# Reshaping a minibinder against ferrous iron transport protein A

The starting design is a 94-residue minibinder that lays helices 1 and 4 against ferrous iron transport protein A from Gemmatimonas.

Target: MLTATPVLETPRSLIDIHVGERVAVGAVLFDVVRDHCLSIGIQTGVVMRCECCTSRSVRLRRDDGMQIELDRVYAAFVEVQPLH

Starting design: DEERYIRWLYRVARLLKEMVEEIGGNESLLKEIDEILNKPPNDKSFELLDKLKDYIDEIAEKNPGAKNDELDVLYFIFEEILGFHEAYKFFKKQ

Structure prediction before any mutation:
């Protein structure tokens, strides 16, 4: 759970989306994050909706119905883009 | 570019703060991290890079017998950011 408001804003990431929001995965800059995300079905361009957030993870659902649990340490570094 | 990797450094610091809060008992480190988080990025963001390594080392030292998967991931991210920083310094010399 990210309750503090930092003075500096990073790019919007999977940790920053609201429950019910649909987003597309944008940049994933860091190899350790990218490799993990690929292994569970997340990569640039994938569209997902946030179903639940906890202090430790986000629960996401792909458009094909696949549900993914992503720990905050990865989710915080997965950029998102709005949908049209 | 330099602004992008600096912004990610601040997110590493924020996650480190959350880890320290969850572990508990280190109010002085929390204050140091908060001071960094409250400063805008500027010409002195290099100081943040130096301090983050010390913070990661301190957290690891205080948890020597337990594997912390989150800390390992943050360490790898930190190493990638250092690589970007060194590449930036190289290009700036040209």
């Amino acid at each position: 759970m990210l309750t503090a408001t930092p003075v500096l804003e990073t790019p919007r990431s999977l940790i920053d989306i609201h429950v019910g929001e649909r987003v597309a995965v944008g940049a994933v800059l860091f190899d350790v994050v990218r490799d993990h995300c690929l292994s569970i079905g997340i990569q640039t361009g994938v569209v997902m909706r946030c179903e639940c957030c906890t202090s430790r993870s986000v629960r996401l659902r792909r458009d094909d119905g696949m549900q993914i649990e992503l720990d905050r340490v990865y989710a915080a570094f997965v950029e998102v883009q709005p949908l049209h | 570019d330099e602004e992008r990797y600096i912004r990610w450094l601040y997110r590493v610091a924020r996650l480190l703060k959350e880890m320290v809060e969850e572990i508990g008992g280190n109010e002085s480190l929390l204050k140091e991290i908060d001071e960094i988080l409250n400063k805008p990025p500027n010409d002195k963001s290099f100081e943040l890079l130096d301090k983050l390594k010390d913070y990661i080392d301190e957290i690891a030292e205080k948890n020597p017998g337990a594997k912390n998967d989150e800390l390992d991931v943050l360490y790898f991210i930190f190493e990638e950011i250092l690589g970007f920083h060194e590449a930036y310094k190289f290009f700036k010399k040209q």

The binder's Trp8, Val12, Leu15, Leu74, Ile77, Ile81 and Phe84 cover a hydrophobic patch around the target's Phe30, Val73 and Phe77. Nearby, its Arg11, Glu18, Glu22 and Glu70 form salt bridges. All structures and outcomes here are computed, with each design judged at its predicted interface rather than measured.

## 1. E18P/L74T

Binder Glu18 forms a salt bridge with target Arg72, while binder Leu74 rests on target Val73 and Phe77. Should this variant be considered a downgrade from the starting design?

Yes, a large predicted downgrade, with no reliable binding arrangement. Proline probably disrupts helix 1, and threonine offers less hydrophobic surface, though their effects cannot be separated.

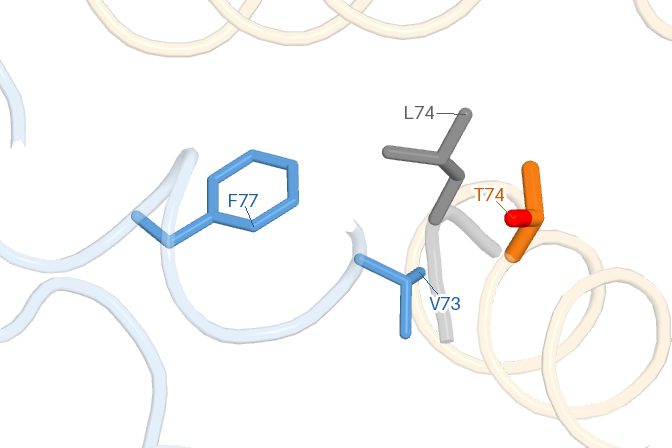
L74T beside target Val73 and Phe77, with the old side chain gray, the new one orange and target residues blue. Throughout, dashed lines are the polar contacts of just the one model drawn; the text follows the consensus of the predictions, so the two can differ.

## 2. R11Y/L15S

Binder Arg11 hydrogen-bonds to target Thr10, Ser13 and the Ala76 backbone, and pairs with Asp16. Binder Leu15 lies against target Ala76 and Phe77. Do these replacements reduce binding?

No, predicted binding roughly holds. Ser15 only grazes its neighbors, but Tyr11 meets target Leu29 and Phe77 and hydrogen-bonds to Glu79 and the Pro11 backbone, perhaps compensating. The starting design stays.

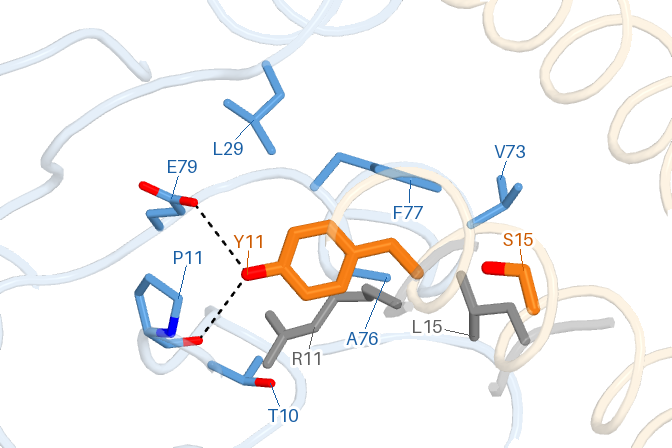
R11Y/L15S near target Pro11, Leu29, Ala76, Phe77 and Glu79.

## 3. R11D/N38G

Binder Arg11 pairs with target Asp16, whereas binder Asn38, in helix 2, just brushes target Val7. What is the expected effect on binding?

It is expected to diminish sharply, and the model cannot place the binder convincingly. Aspartate may be repelled by target Asp16, and glycine may loosen helix 2.

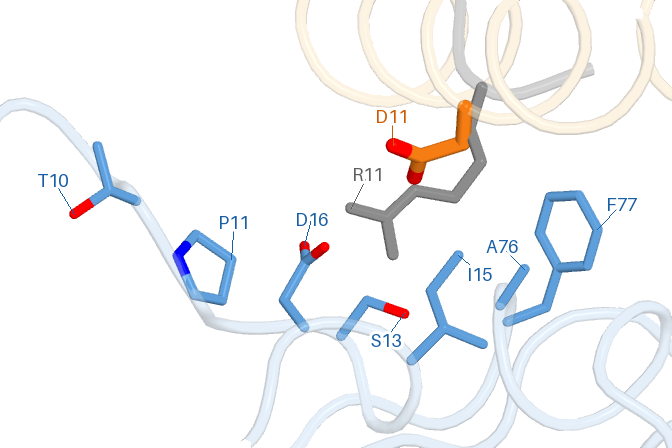
R11D near target Thr10, Ser13 and Asp16.

## 4. L74S/I81L

In helix 4, binder Leu74 covers target Val73 and Phe77, and binder Ile81 meets target Phe30. Does this variant bind less well than the best design so far?

Yes, far less well in the prediction, which yields no dependable complex. Small, polar serine seems the likelier cause, since leucine at 81 remains hydrophobic.

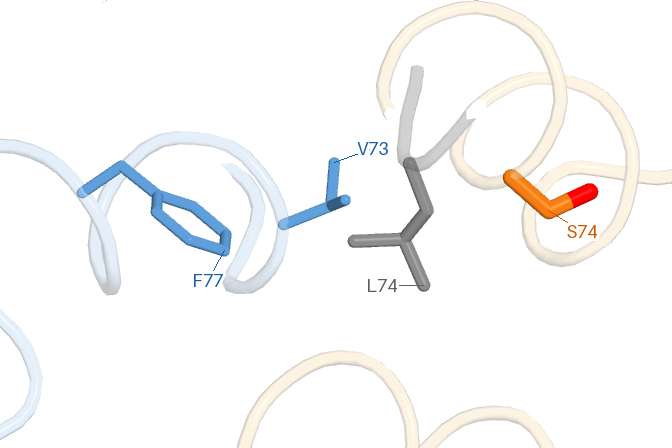
L74S, laid onto the earlier design's pose, beside target Val73 and Phe77.

## 5. R7N/L74W

Binder Arg7 lies along target Thr10 and Pro11, and binder Leu74 sits on the hydrophobic patch. Is this pair bad news for binding?

Yes, predicted binding suffers badly, and the binder's placement is uncertain. Tryptophan may be too bulky for this spot, while asparagine has less reach than arginine.

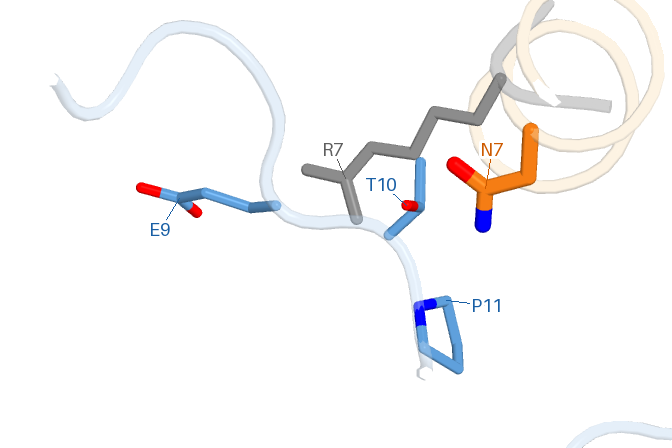
R7N near target Glu9, Thr10 and Pro11.

## 6. E18W/E22D/L37F

Binder Glu18 and Glu22 both pair with target Arg72, and Glu22 also reaches Arg56. Binder Leu37 skims target Val7 and Leu8. Does this variant raise, lower or preserve binding?

It roughly preserves predicted binding and is not carried forward. The binder shifts, with Trp18 against target Ile15, Ser55 and Arg72, Asp22 pairing only with Arg72, and Phe37 making no lasting contact. New packing may offset the lost salt bridges.

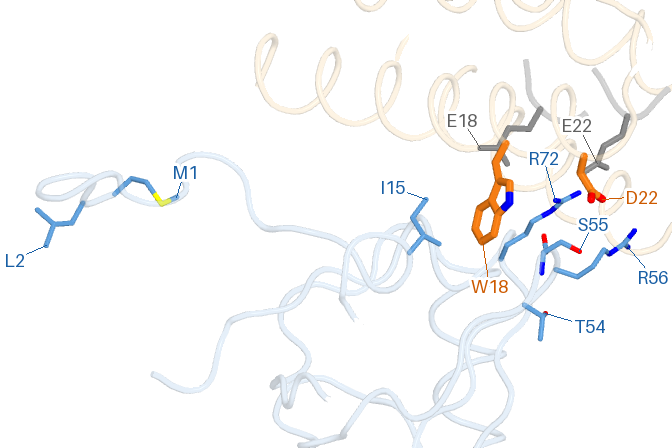
E18W/E22D near target Ile15, Ser55, Arg56 and Arg72.

## 7. Y10W/I77T

Binder Tyr10 touches target Leu8, and binder Ile77 nestles among target Phe30, Val33 and Phe77. Is this variant a step down?

Yes, a steep predicted step down, without a trustworthy bound structure. Threonine probably fills this nonpolar hollow poorly, although the tryptophan could contribute.

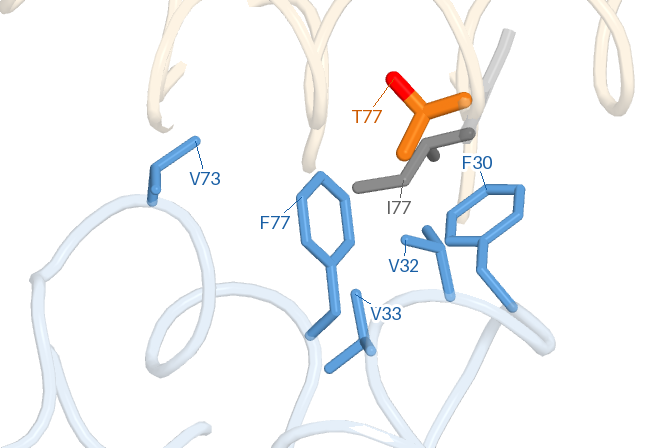
I77T among target Phe30, Val33 and Phe77.

## 8. V12E/L15N

Binder Val12 and Leu15 both contact target Phe77, and Leu15 also meets Ala76. Do these replacements weaken binding?

Yes, predicted binding falls greatly, and no convincing complex emerges. Serine was tolerated at 15 alongside Tyr11, so suspicion falls more on glutamate, whose charge would be costly to bury against an aromatic ring.

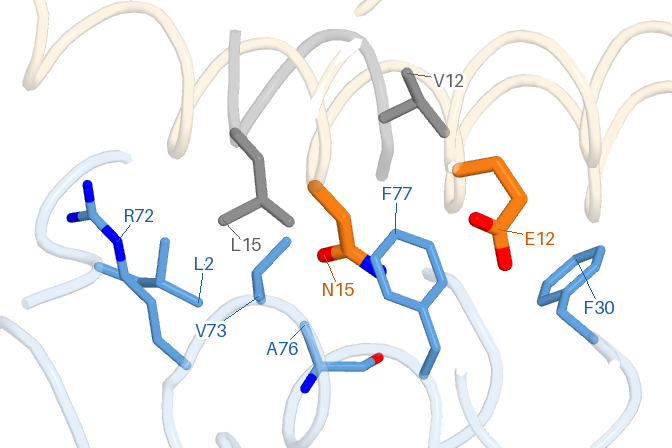
V12E/L15N, laid onto the earlier design's pose, near target Ala76 and Phe77.

## 9. P41I/L74M

Binder Pro41, in a loop, touches target Leu8, while binder Leu74 spans target Val73 and Phe77. What should we expect for binding?

It is expected to diminish. Ile41 loses steady contact, and Met74 keeps only target Val73. Methionine is hydrophobic but may lack the shape that lets leucine cover both neighbors.

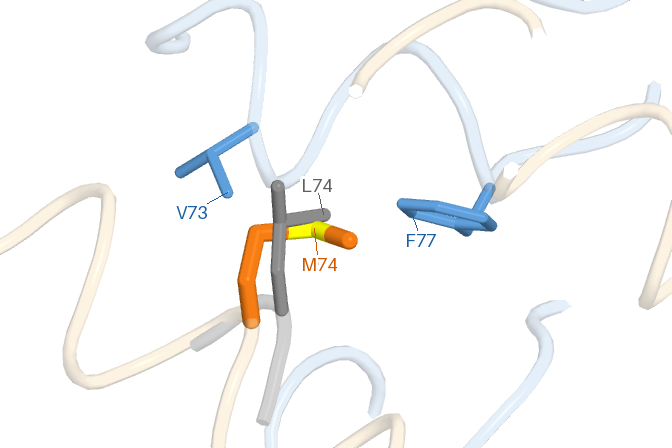
L74M beside target Val73 and Phe77.

## 10. R11K/R14M/E80F

Binder Arg11 makes its polar network, and binder Arg14 has no steady partner. Binder Glu80 lies against target Phe30 and hydrogen-bonds to the backbone of Asp31 and Val32, despite Asp31's like charge. Does this variant bind less well?

Yes, much less well by prediction, with no secure placement. Phenylalanine cannot make Glu80's hydrogen bonds, a plausible cause, though no replacement is isolated.

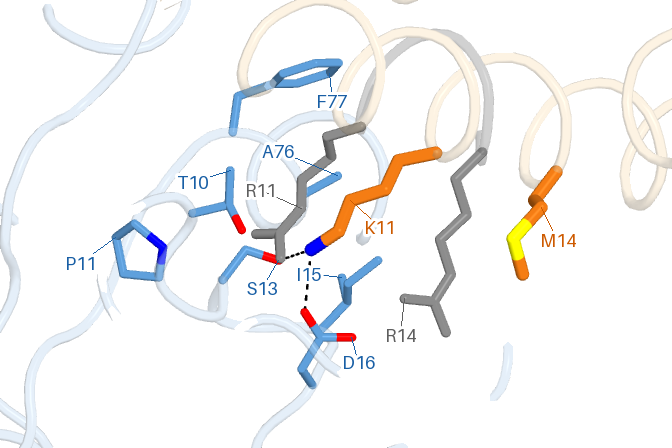
R11K/R14M near target Ser13, Ile15, Asp16 and Ala76.

## 11. L74W/I81Q

Binder Leu74 contacts target Val73 and Phe77, and binder Ile81 leans on target Phe30. Is this trouble for binding?

Yes, serious predicted trouble, and the complex is again uncertain. Both Trp74 variants fare badly, consistent with crowding, and glutamine also puts a polar group beside the target's Phe30.

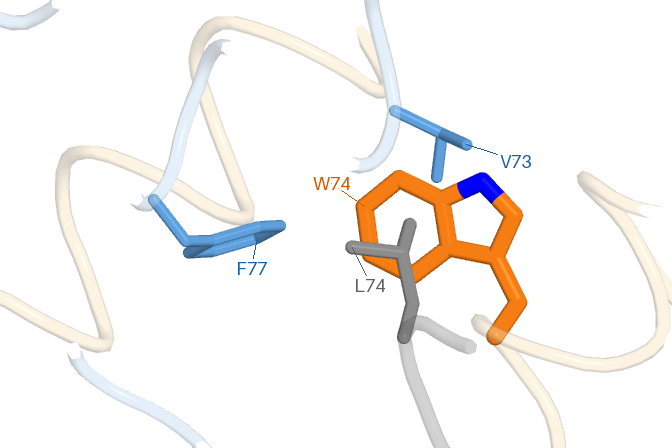
L74W beside target Val73 and Phe77.

## 12. R14F/L15F/I81G

Binder Arg14 has no regular contact, Leu15 meets target Ala76 and Phe77, and Ile81 meets target Phe30. Does binding rise, fall or hold?

It is predicted to fall. Phe14 finds no steady partner, Phe15 lies against target Arg72 and Val73 instead, and Gly81 hardly reaches Phe30. Thinner coverage of the target's phenylalanines may be responsible.

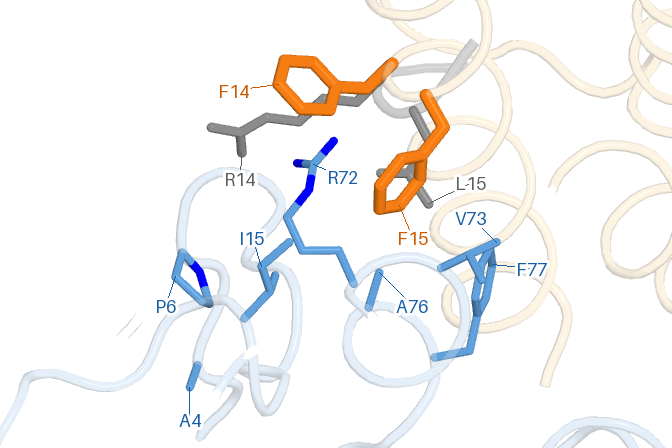
R14F/L15F near target Arg72, Val73, Ala76 and Phe77.

## 13. R11K/K17Y/V73A

Binder Arg11 reaches target Thr10, Ser13, Asp16, Ala76 and Phe77. Binder Lys17 has no steady contact, and binder Val73 touches the target's Val73 and Tyr74. Should this count as a downgrade?

No, it is essentially a lateral move in the prediction, so the starting design stays. Lys11 retains target Ser13, Ala76 and Phe77, Ala73 keeps both neighbors, and Tyr17 stays unengaged. This suggests that lysine alone does not explain variant 10.

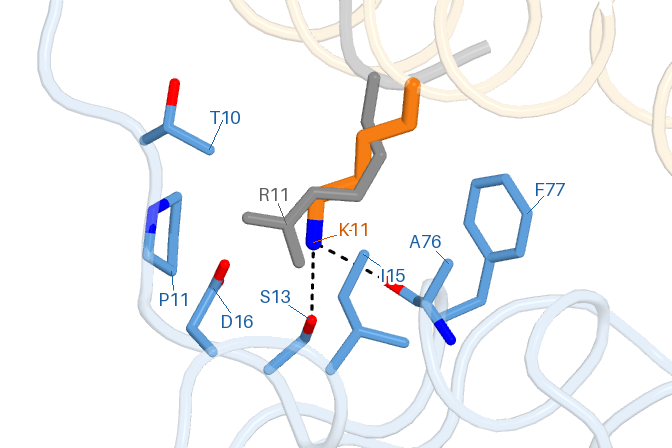
R11K near target Ser13, Asp16, Ala76 and Phe77.

## 14. E70R/F76K

In helix 4, binder Glu70 pairs with target Arg72 and touches Val73, while binder Phe76 rests on target Val32. Do these replacements reduce binding?

No, they increase predicted binding, making this the best design so far. The binder shifts, and Arg70 forms a salt bridge with target Asp71 while lying against the like-charged Arg56. Lys76 still touches target Val32. Binder Arg11 and Arg14 gain salt bridges to target Glu79 and Asp16, respectively. The new pairings may help, but neither replacement can claim sole credit.

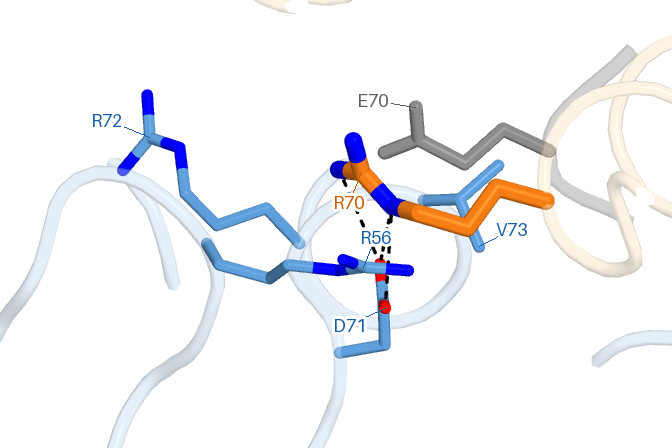
E70R near target Arg56, Asp71, Arg72 and Val73.

## 15. W8L/I77G

With E70R/F76K in place, binder Trp8 covers target Leu29 and Phe30, and binder Ile77 meets target Phe30, Val33 and Phe77. What is the expected effect?

Binding is expected to diminish greatly. The binder moves, Leu8 touches target Phe30 and Phe77, and Gly77 scarcely meets Phe30. As with threonine, shrinking position 77 probably leaves the hollow underfilled.

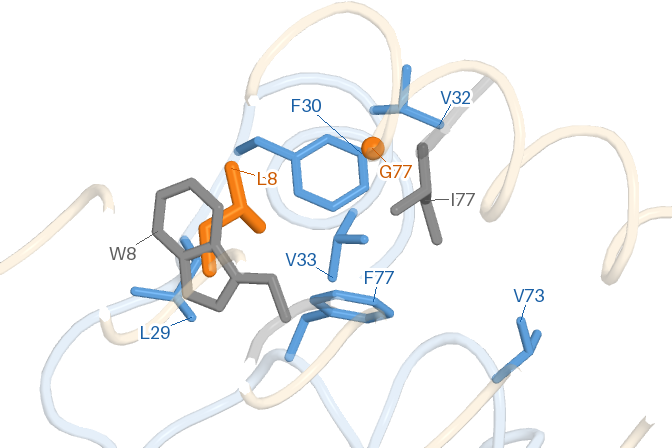
W8L/I77G near target Leu29, Phe30, Val33 and Phe77.

## 16. R11G/E22D/L74F

Binder Arg11 now hydrogen-bonds to the backbone of target Pro11 and Ala76, touches Phe77 and pairs with Glu79. Binder Glu22 pairs with target Arg56, and Leu74 touches target Val73. Does this variant bind less well than the best design so far?

Yes, far less well, the model predicts. Gly11 only grazes target Phe77, Asp22 loses its partner, and Phe74 keeps target Val73. Losing the long side chain at 11 likely matters, though Leu74's replacement is also suspect.

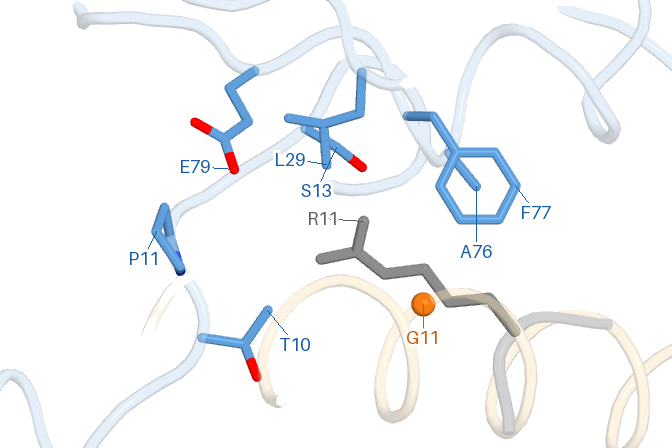
R11G near target Pro11, Ala76, Phe77 and Glu79.

## 17. D1S/R11K/A66E

Binder Asp1 and Ala66 lie in loops without steady target contact, while binder Arg11 engages target Pro11, Ala76, Phe77 and Glu79. Is this bad news for binding?

No, good news: predicted binding rises, and the variant is kept. Lys11 hydrogen-bonds to the target's Ala76 backbone and lies against Ala76 and Phe77, and binder Met19 now reaches target Val73. Ser1 and Glu66 remain unengaged. With salt bridges lost, the contacts do not clearly explain the gain.

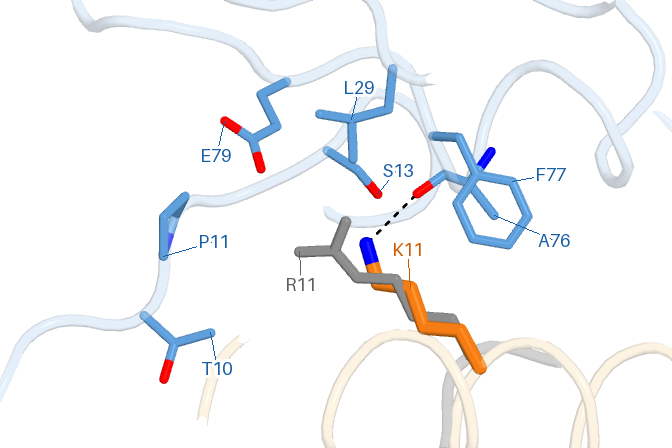
R11K near target Ala76, Phe77 and Glu79.

## What does this target want from a binder?

The best design overall carries D1S/R11K/A66E/E70R/F76K. It has a confidently modelled interface and is predicted to bind far better than the start.

Final design: SEERYIRWLYKVARLLKEMVEEIGGNESLLKEIDEILNKPPNDKSFELLDKLKDYIDEIAEKNPGEKNDRLDVLYKIFEEILGFHEAYKFFKKQ

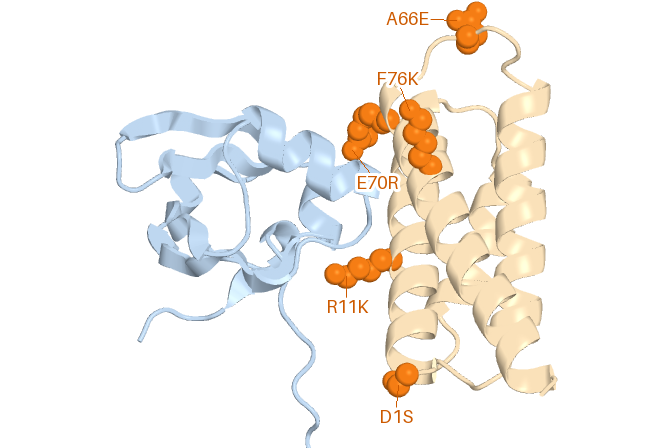
The whole final complex, with the target pale blue, the binder pale orange and side chains that differ from the start as orange spheres.

The predictions favor hydrophobic coverage of the target's Phe30, Val73 and Phe77, supplied by binder Trp8, Leu15, Leu74, Ile77, Ile81 and Phe84. Every variant replacing Leu74, Ile77 or Ile81 fares worse, although each carries other replacements too.

Around that patch, they favor a long side chain at binder position 11 that can donate a hydrogen bond and lie against target Phe77, with lysine in the best design. They also favor keeping binder Glu80 against the target's Asp31 and Val32 backbone, and Arg70, introduced together with Lys76, facing target Asp71. Binder positions 18, 22 and 73 appear more forgiving.

The choices they disfavor, always judged in combination, are acidic residues at binder positions 11 or 12, proline or glycine within the contacting helices, and polar or oversized replacements for Leu74.